# Exploring a nanobody interface with a DUF3194 protein

The target was a DUF3194 domain-containing protein from the Asgard group.

Target sequence: MNTMARVTEIGLPQLTEEDIERLTEQCEEEITRFIFQMVPQKSIAELNVVCTLDLSDVLTLDVDLDITQKYDTGHSLDEILEQAAAHGQDWLERRLMEMKNK

Starting nanobody, numbered sequentially along the chain: QVQLQESGGGLVQAGGSLRLSCAASGTFLFVLLTGWYRQAPGKERELVAGIDRDGGLKYADSVKGRFTISRDNAKNTVYLQMNSLKPEDTAVYYCAVELLSADGDGGTKDYWGQGTQVTVSS

This is the structural model for those sequences.
């Protein structure tokens, strides 16, 4: 039996504009940290991580990622960026559930 | 801000195949069910196929064995592969997402695409 399915019975936490701004910055930091674990940081010429968290009657997340390397390290950057965006989404959902349970 | 866009519909002869795609322009959080519904003229909208949050697959009896739902999470896209099409499959097909509401009421919301027509001729 999956007791974690009960999260839907609690609903989402109430979020202020300040919460949205803070969570957005934290999500960008989490994604950046994930990328640095996967790509040699010295090889990175430019890294842009932009999250947009939109609160309406639902929550949505837009993750815009761009990376440029100084030299080829043999990494599949497209796959790493896809994993990084997924990591950010998962982190944010878990973080929001932690806020509700406090 | 996030929109669902269906594509891949059209006219096909009975016995043929179509593949529908539903691309989301961004990521909904807290999705409970993603799926395909259809509505034929004069009939109520019915679930055709769905993927729940645990990855469980659901199919209407009338399409089981012929239709396959799948998802590419990296592309925010859900597919419906429709094989062995029959005239009774003729309908407008809608992509839909059920997710937790952010309105503070603890409920859920349904988001719908605009629909894509599938017409199966004999």
């Amino acid at each position: 039996m999956n007791t974690m399915a009960r999260v839907t019975e609690i609903g989402l936490p109430q979020l202020t504009e300040e919460d949205i701004e803070r969570l957005t910055e934290q999500c960008e930091e989490e994604i950046t940290r994930f990328i640095f674990q996967m790509v040699p940081q010295k090889s990175i010429a430019e890294l842009n991580v932009v999250c947009t968290l939109d609160l309406s009657d639902v929550l949505t997340l837009d993750v815009d990622l761009d990376i440029t390397q100084k030299y080829d390290t043999g990494h599949s950057l497209d796959e790493i960026l896809e994993q990084a965006a997924a990591h950010g989404q998962d982190w944010l959902e878990r973080r929001l559930m932690e806020m509700k349970n406090k | 801000q996030v929109q669902l866009q269906e594509s891949g519909g059209g006219l096909v002869q009975a016995g043929g195949s179509l593949r529908l795609s539903c691309a989301a322009s961004g990521t909904f959080l807290f999705v409970l069910l993603t799926g395909w519904y259809r509505q034929a003229p004069g009939k109520e909208r019915e679930l055709v196929a769905g993927i729940d949050r645990d990855g469980g697959l659901k199919y209407a009896d009338s399409v089981k064995g012929r239709f396959t739902i799948s998802r590419d999470n990296a592309k925010n896209t859900v597919y419906l592969q429709m094989n062995s099409l029959k005239p009774e499959d003729t309908a407008v097909y809608y992509c839909a997402v059920e997710l937790l509401s952010a309105d503070g009421d603890g409920g859920t919301k349904d988001y719908w695409g605009q629909g894509t027509q599938v017409t199966v001729s004999s």

All structures were computed rather than measured, as was every judgment of whether a mutation strengthened, weakened or preserved binding.

## The aromatic residues of CDR1

Our first trial made two mutations in the binder, F28R and F30W, after which the predicted affinity was far lower. F28 had rested on the target's strand and loop at T60 and V58, and F30 against the target's L12, E93, L96 and M97. The variant could not be placed reliably. Added charge or added bulk may have spoiled the fit, but we could not separate them. The starting design remained the parent sequence, the best so far and the basis for the next trial.

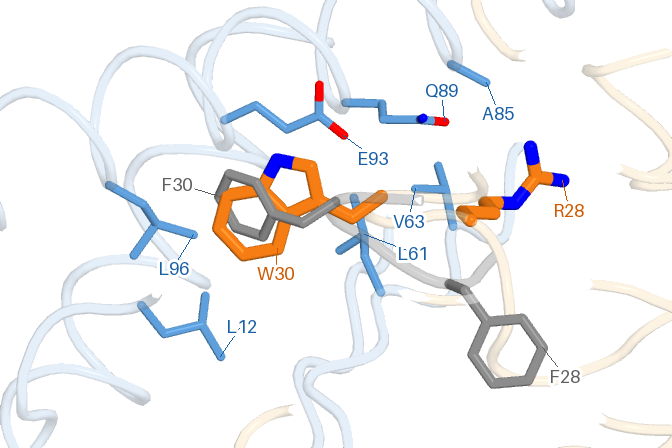
F28R and F30W near target residues L12, L61, E93 and L96, with old side chains gray, new ones orange and target residues blue. These views use one predicted model apiece and draw its polar contacts as dashes; the text follows the consensus of the predictions, so the two can differ.

## CDR3 and the target loop at D57 and V58

For L99W in the binder, the computed verdict was much worse binding. Leucine had leaned on the target's V58, whereas tryptophan left no trustworthy model of the complex. Its large ring system was probably too much for that space.

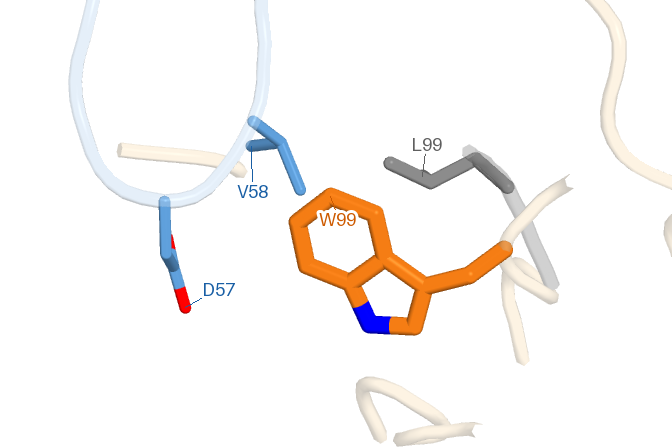
L99W laid onto the earlier design's pose, beside target residues D57 and V58.

The modelled effect of S101D was to reduce target engagement. Serine had only grazed the target's L12 and D57, and aspartate grazed its I10, G11 and L12. The binder shifted, losing the packing of its F28 on target T60 and its K109 on target D57. Repulsion from the acidic D57 was one plausible cause.

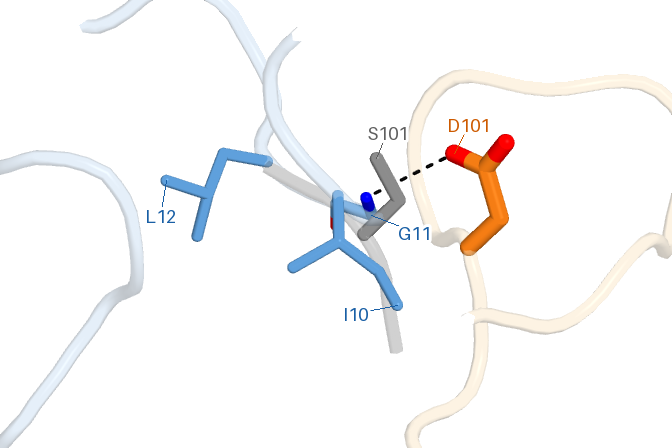
S101D near target residues I10, G11 and L12, with the old binder laid onto the new pose.

Next came S101R with Y111F, a variant one would expect to bind more tightly than the parent sequence. Arginine, like serine, hardly met the target's L12 and D57. Phenylalanine kept a ring on target V58 but gave up tyrosine's hydrogen bond to target D57, and the binder's L29 came away from target T60. These contacts did not explain the gain or tell us which mutation earned it. Both were carried forward.

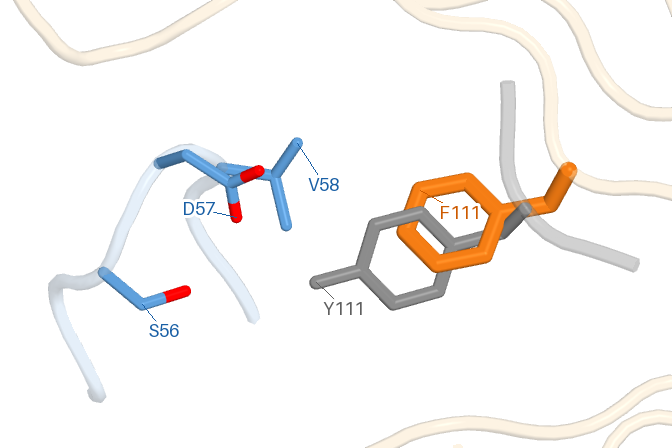
Y111F beside target residues S56, D57 and V58.

Binding was then evaluated for L99V with R101P, which together hurt it in the prediction. Valine took over leucine's contact with target V58, while proline only skimmed the target's I10, D57 and V58. The pose moved, separating the binder's L100 from target L12 and its D103 from target D57, although new contacts formed elsewhere. Proline restricts the backbone and may have reshaped CDR3, but this trial alone could not assign the blame.

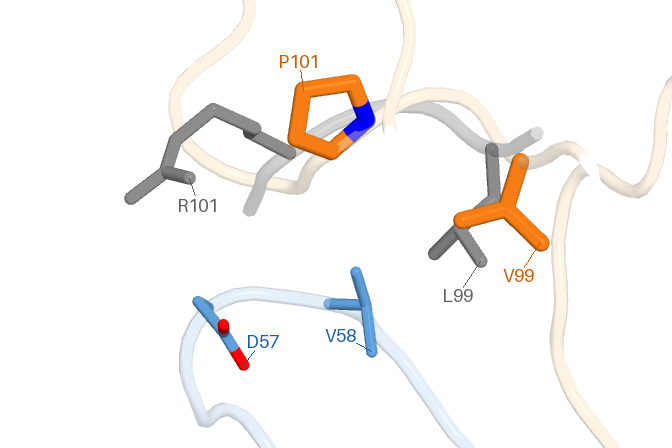
L99V and R101P with target residues D57 and V58.

The computed binding call for R101L alone was a large loss. Leucine settled against the target's D57, which arginine had scarcely reached, and the binder's D103 lost its contact there. A hydrocarbon offers a carboxylate no polar partner, which may have mattered in this version of CDR3, but the contacts did not account for so large a drop.

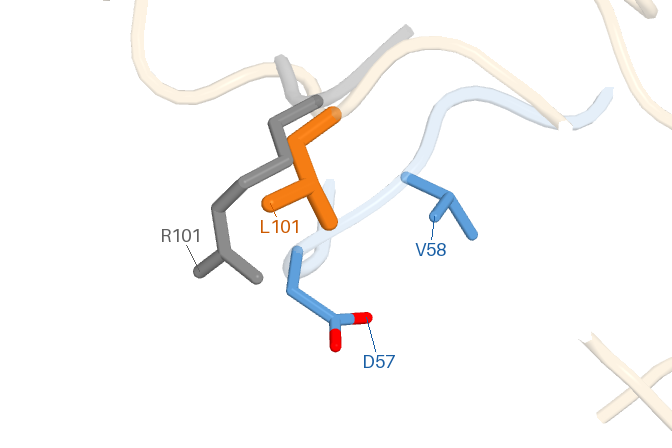
R101L next to target residues D57 and V58.

After L99V alone, the predicted affinity was higher, and the mutation joined the parent sequence. Valine lay against target V58 as leucine had, while the binder's L100 let go of target T8. No new contact explained the gain, though given the tryptophan result, a compact side chain seemed to fit best here. This also pointed to proline as the trouble in the earlier pair.

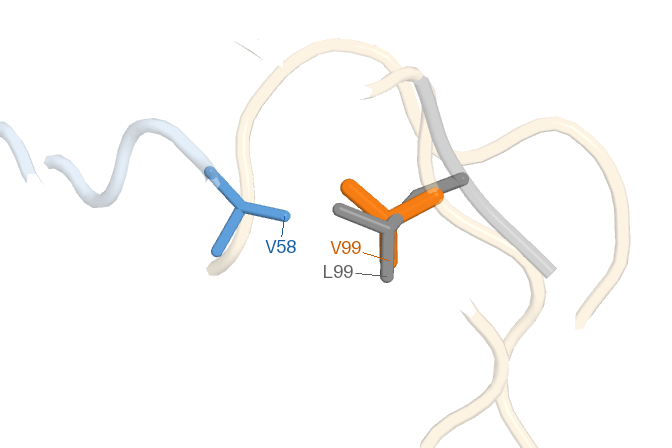
L99V against target residue V58.

For the reversions R101S and F111Y together, the modelled verdict was weaker binding. Serine remained at the fringe of the interface, and tyrosine regained its hydrogen bond to target D57, but the binder's K109 lost its salt bridge to that same aspartate. That may have been a poor trade. The predictions had now preferred the arginine and phenylalanine pair with either leucine or valine at binder position 99.

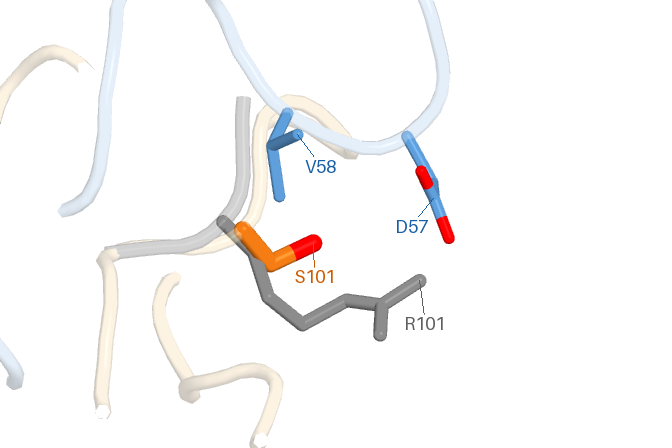
R101S alongside target residues D57 and V58.

## CDR1 and its neighbors on the target's strand and helix

The predicted effect of T27Y was to improve target engagement. Threonine had contributed a main-chain hydrogen bond with L61 on the target's strand. Tyrosine kept it and reached further, lying against the target's V63 and its helix residues A85, A86 and Q89, with a hydrogen bond to the backbone of A86. The binder's K75 also gained a salt bridge to target E82, though its L29 left target L61. A long ring with a polar tip seemed well suited to spanning strand and helix, and Y27 was kept.

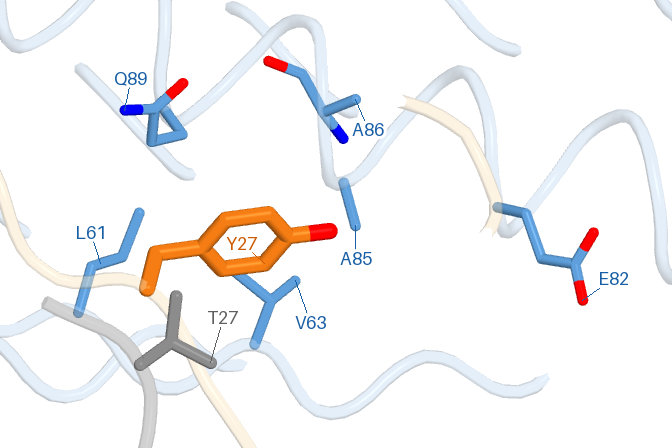
T27Y among target residues L61, V63, E82, A85, A86 and Q89.

One would expect the next variant, F28Y with R101L, to bind about as tightly as the parent sequence. Tyrosine preserved the ring's contacts with the target's V58 and T60, and leucine again met target D57. Yet R101L had been very costly before. Either F28Y compensated, or the mutations adopted in between made leucine tolerable. The parent sequence stayed as it was.

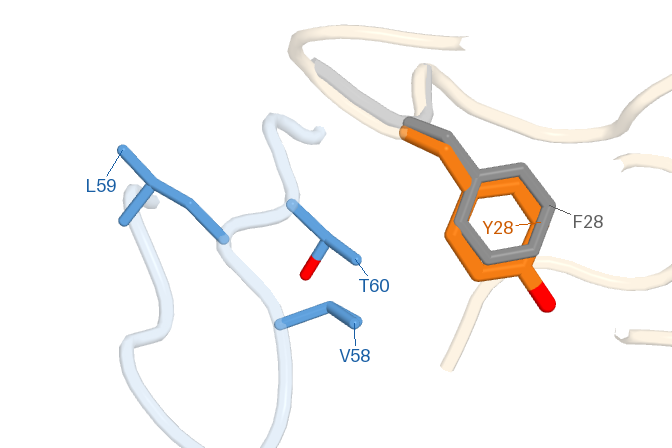
F28Y beside target residues V58, L59 and T60.

When Y27L and F30I were evaluated together, they badly hurt computed binding. Both positions kept their backbone hydrogen bonds. Leucine touched the target's L61 and Q89 but no longer reached its V63, A85 or A86, and isoleucine lost phenylalanine's contacts with the target's V7 and L96. A new salt bridge from binder R101 to target D57 did not rescue the design. Hydrophobic character apparently could not replace the reach of the rings, though each mutation's share was unknown.

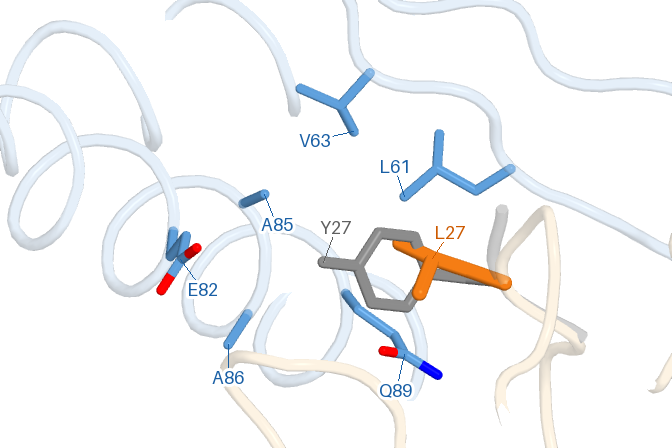
Y27L with target residues L61, V63, A85, A86 and Q89.

The predicted binding call for L29H with R53Y, the latter in CDR2, was a loss. Leucine had nestled among the target's L59, Q89, L92 and E93. Histidine kept those neighbors and added hydrogen bonds to Q89 and E93. Tyrosine, meanwhile, replaced arginine's salt bridge to target E93 with a hydrogen bond and lost contact with target V7. Burying a polar ring, removing the charge pair, or both could have outweighed the new bonds.

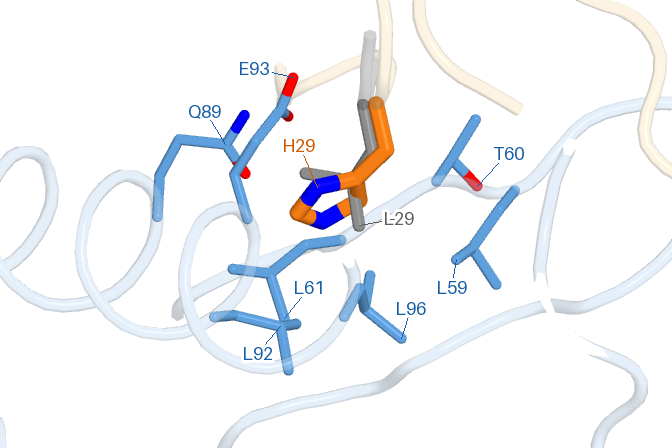
L29H among target residues L59, T60, Q89, L92, E93 and L96.

## The target's loop and strand from D57 to T60

After R101H, the modelled affinity was about the same. Arginine had brushed the target's L12, D57 and V58, and histidine brushed only D57. With so little direct contact, this parent sequence appeared not to depend on arginine's charge. The mutation was not adopted.

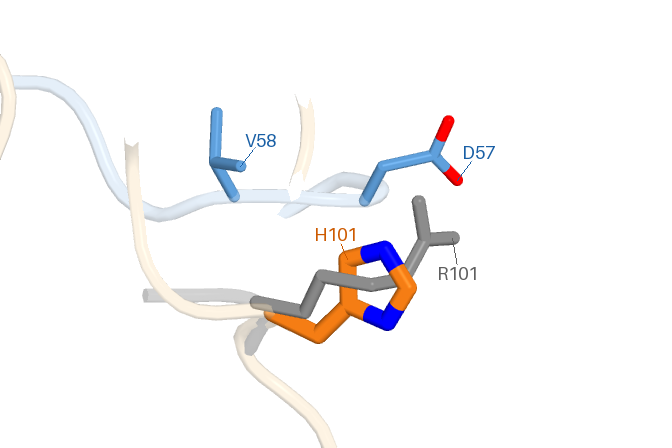
R101H near target residues D57 and V58.

For F28D, the computed verdict was far weaker binding. Phenylalanine had covered the target's V58 and T60. Aspartate gave up that packing for a hydrogen bond to T60 and a backbone hydrogen bond to target Q89. The binder's V2 also lost target T60, and its Y27 lost the bond to target A86. Since tyrosine had been tolerated here, albeit in a pair, this surface seemed to need a broad ring more than a small charged group.

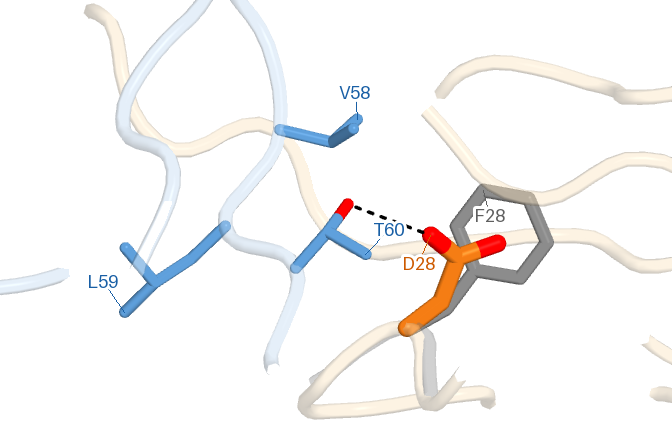
F28D next to target residues V58, L59 and T60.

With R101N, predicted target engagement was comparable to that of the parent sequence. Asparagine made the same glancing approach as arginine to the target's L12, D57 and V58, again suggesting room for different polar side chains. Arginine stayed.

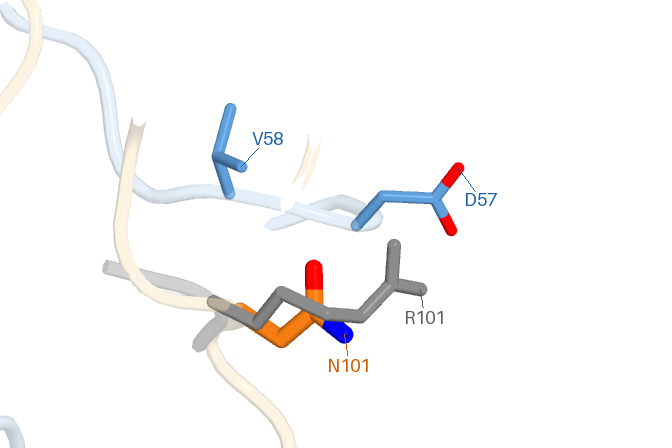
R101N alongside target residues D57 and V58.

## Around the target's N-terminal segment

One would expect the variant carrying R53Y and V99L to bind much more weakly. Arginine had touched the target's M4 and V7 and paired with its E93, whereas tyrosine retained only M4. Leucine still met target V58, but the binder's F28 no longer did. Undoing the favorable valine probably cost something, and losing the salt bridge may have added to it, although R53Y was never tested alone.

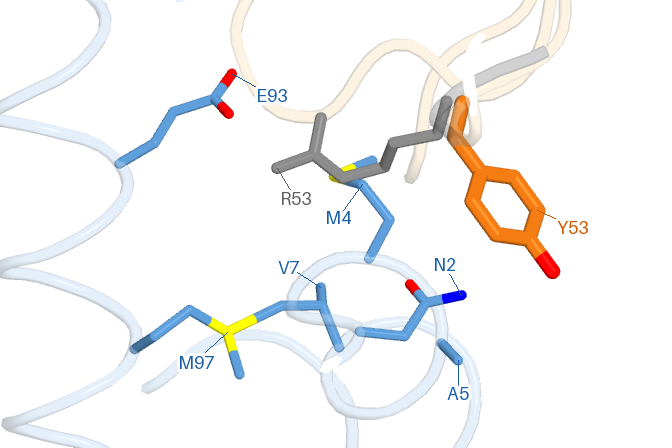
R53Y with target residues M4, V7, E93 and M97.

Binding was evaluated for L100R in CDR3, which the prediction found neither helpful nor harmful. Arginine lay against target L12 just as leucine had, perhaps using the hydrocarbon part of its side chain. Elsewhere, the binder's R101 gained a salt bridge to target D57 while its F28 lost target V58. The mutation was not kept.

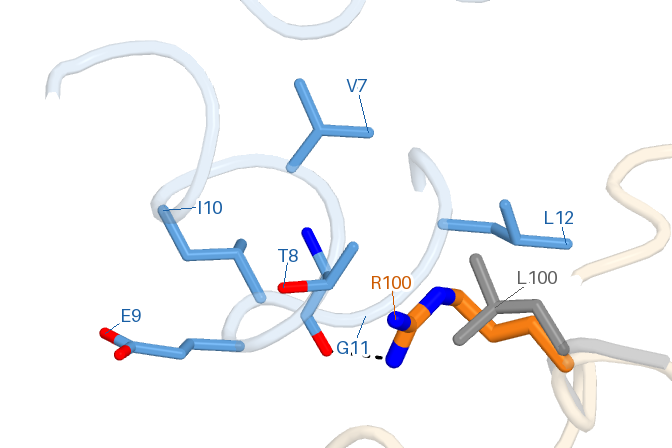
L100R beside target residues V7 through L12.

## What the interface asked of a binder

The best design overall carried T27Y, L99V, S101R and Y111F. It was predicted to bind far better than the starting nanobody, with a confidently modelled interface.

Final sequence: QVQLQESGGGLVQAGGSLRLSCAASGYFLFVLLTGWYRQAPGKERELVAGIDRDGGLKYADSVKGRFTISRDNAKNTVYLQMNSLKPEDTAVYYCAVEVLRADGDGGTKDFWGQGTQVTVSS

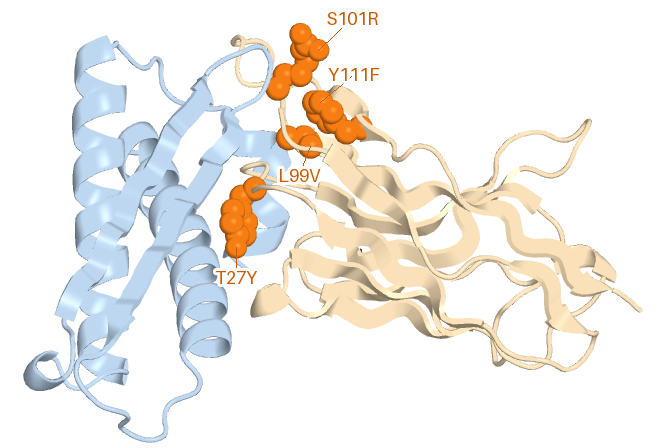
The whole final complex, with the target pale blue, the binder pale orange and the side chains that differ from the start as orange spheres.

The predictions favored an interface carried by the binder's CDR1, with its backbone bonded to the target's strand at L59 and L61. They favored tyrosine at binder position 27 to reach the helix, an aromatic ring at 28 over the target's V58 and T60, and leucine at 29 and phenylalanine at 30 against the helix. Arginine at binder position 53 supplied a charged partner for target E93. The evidence for 29, 30 and 53 came only from paired mutations.

In CDR3, the predictions favored a compact valine at 99 against target V58, and R101 together with F111, in a pose where the binder's K109 paired with target D57. The edge was more forgiving, accepting arginine at binder position 100 and histidine or asparagine at 101.

They argued against giving the binder bulk at 99, aspartate at 28 or 101, or aliphatic replacements for the rings at 27 and 30 together. Proline at 101 was probably harmful, and leucine there was risky, depending on the surrounding sequence. Extra hydrogen bonds did not improve predicted binding when aromatic packing or a salt bridge was lost along the way.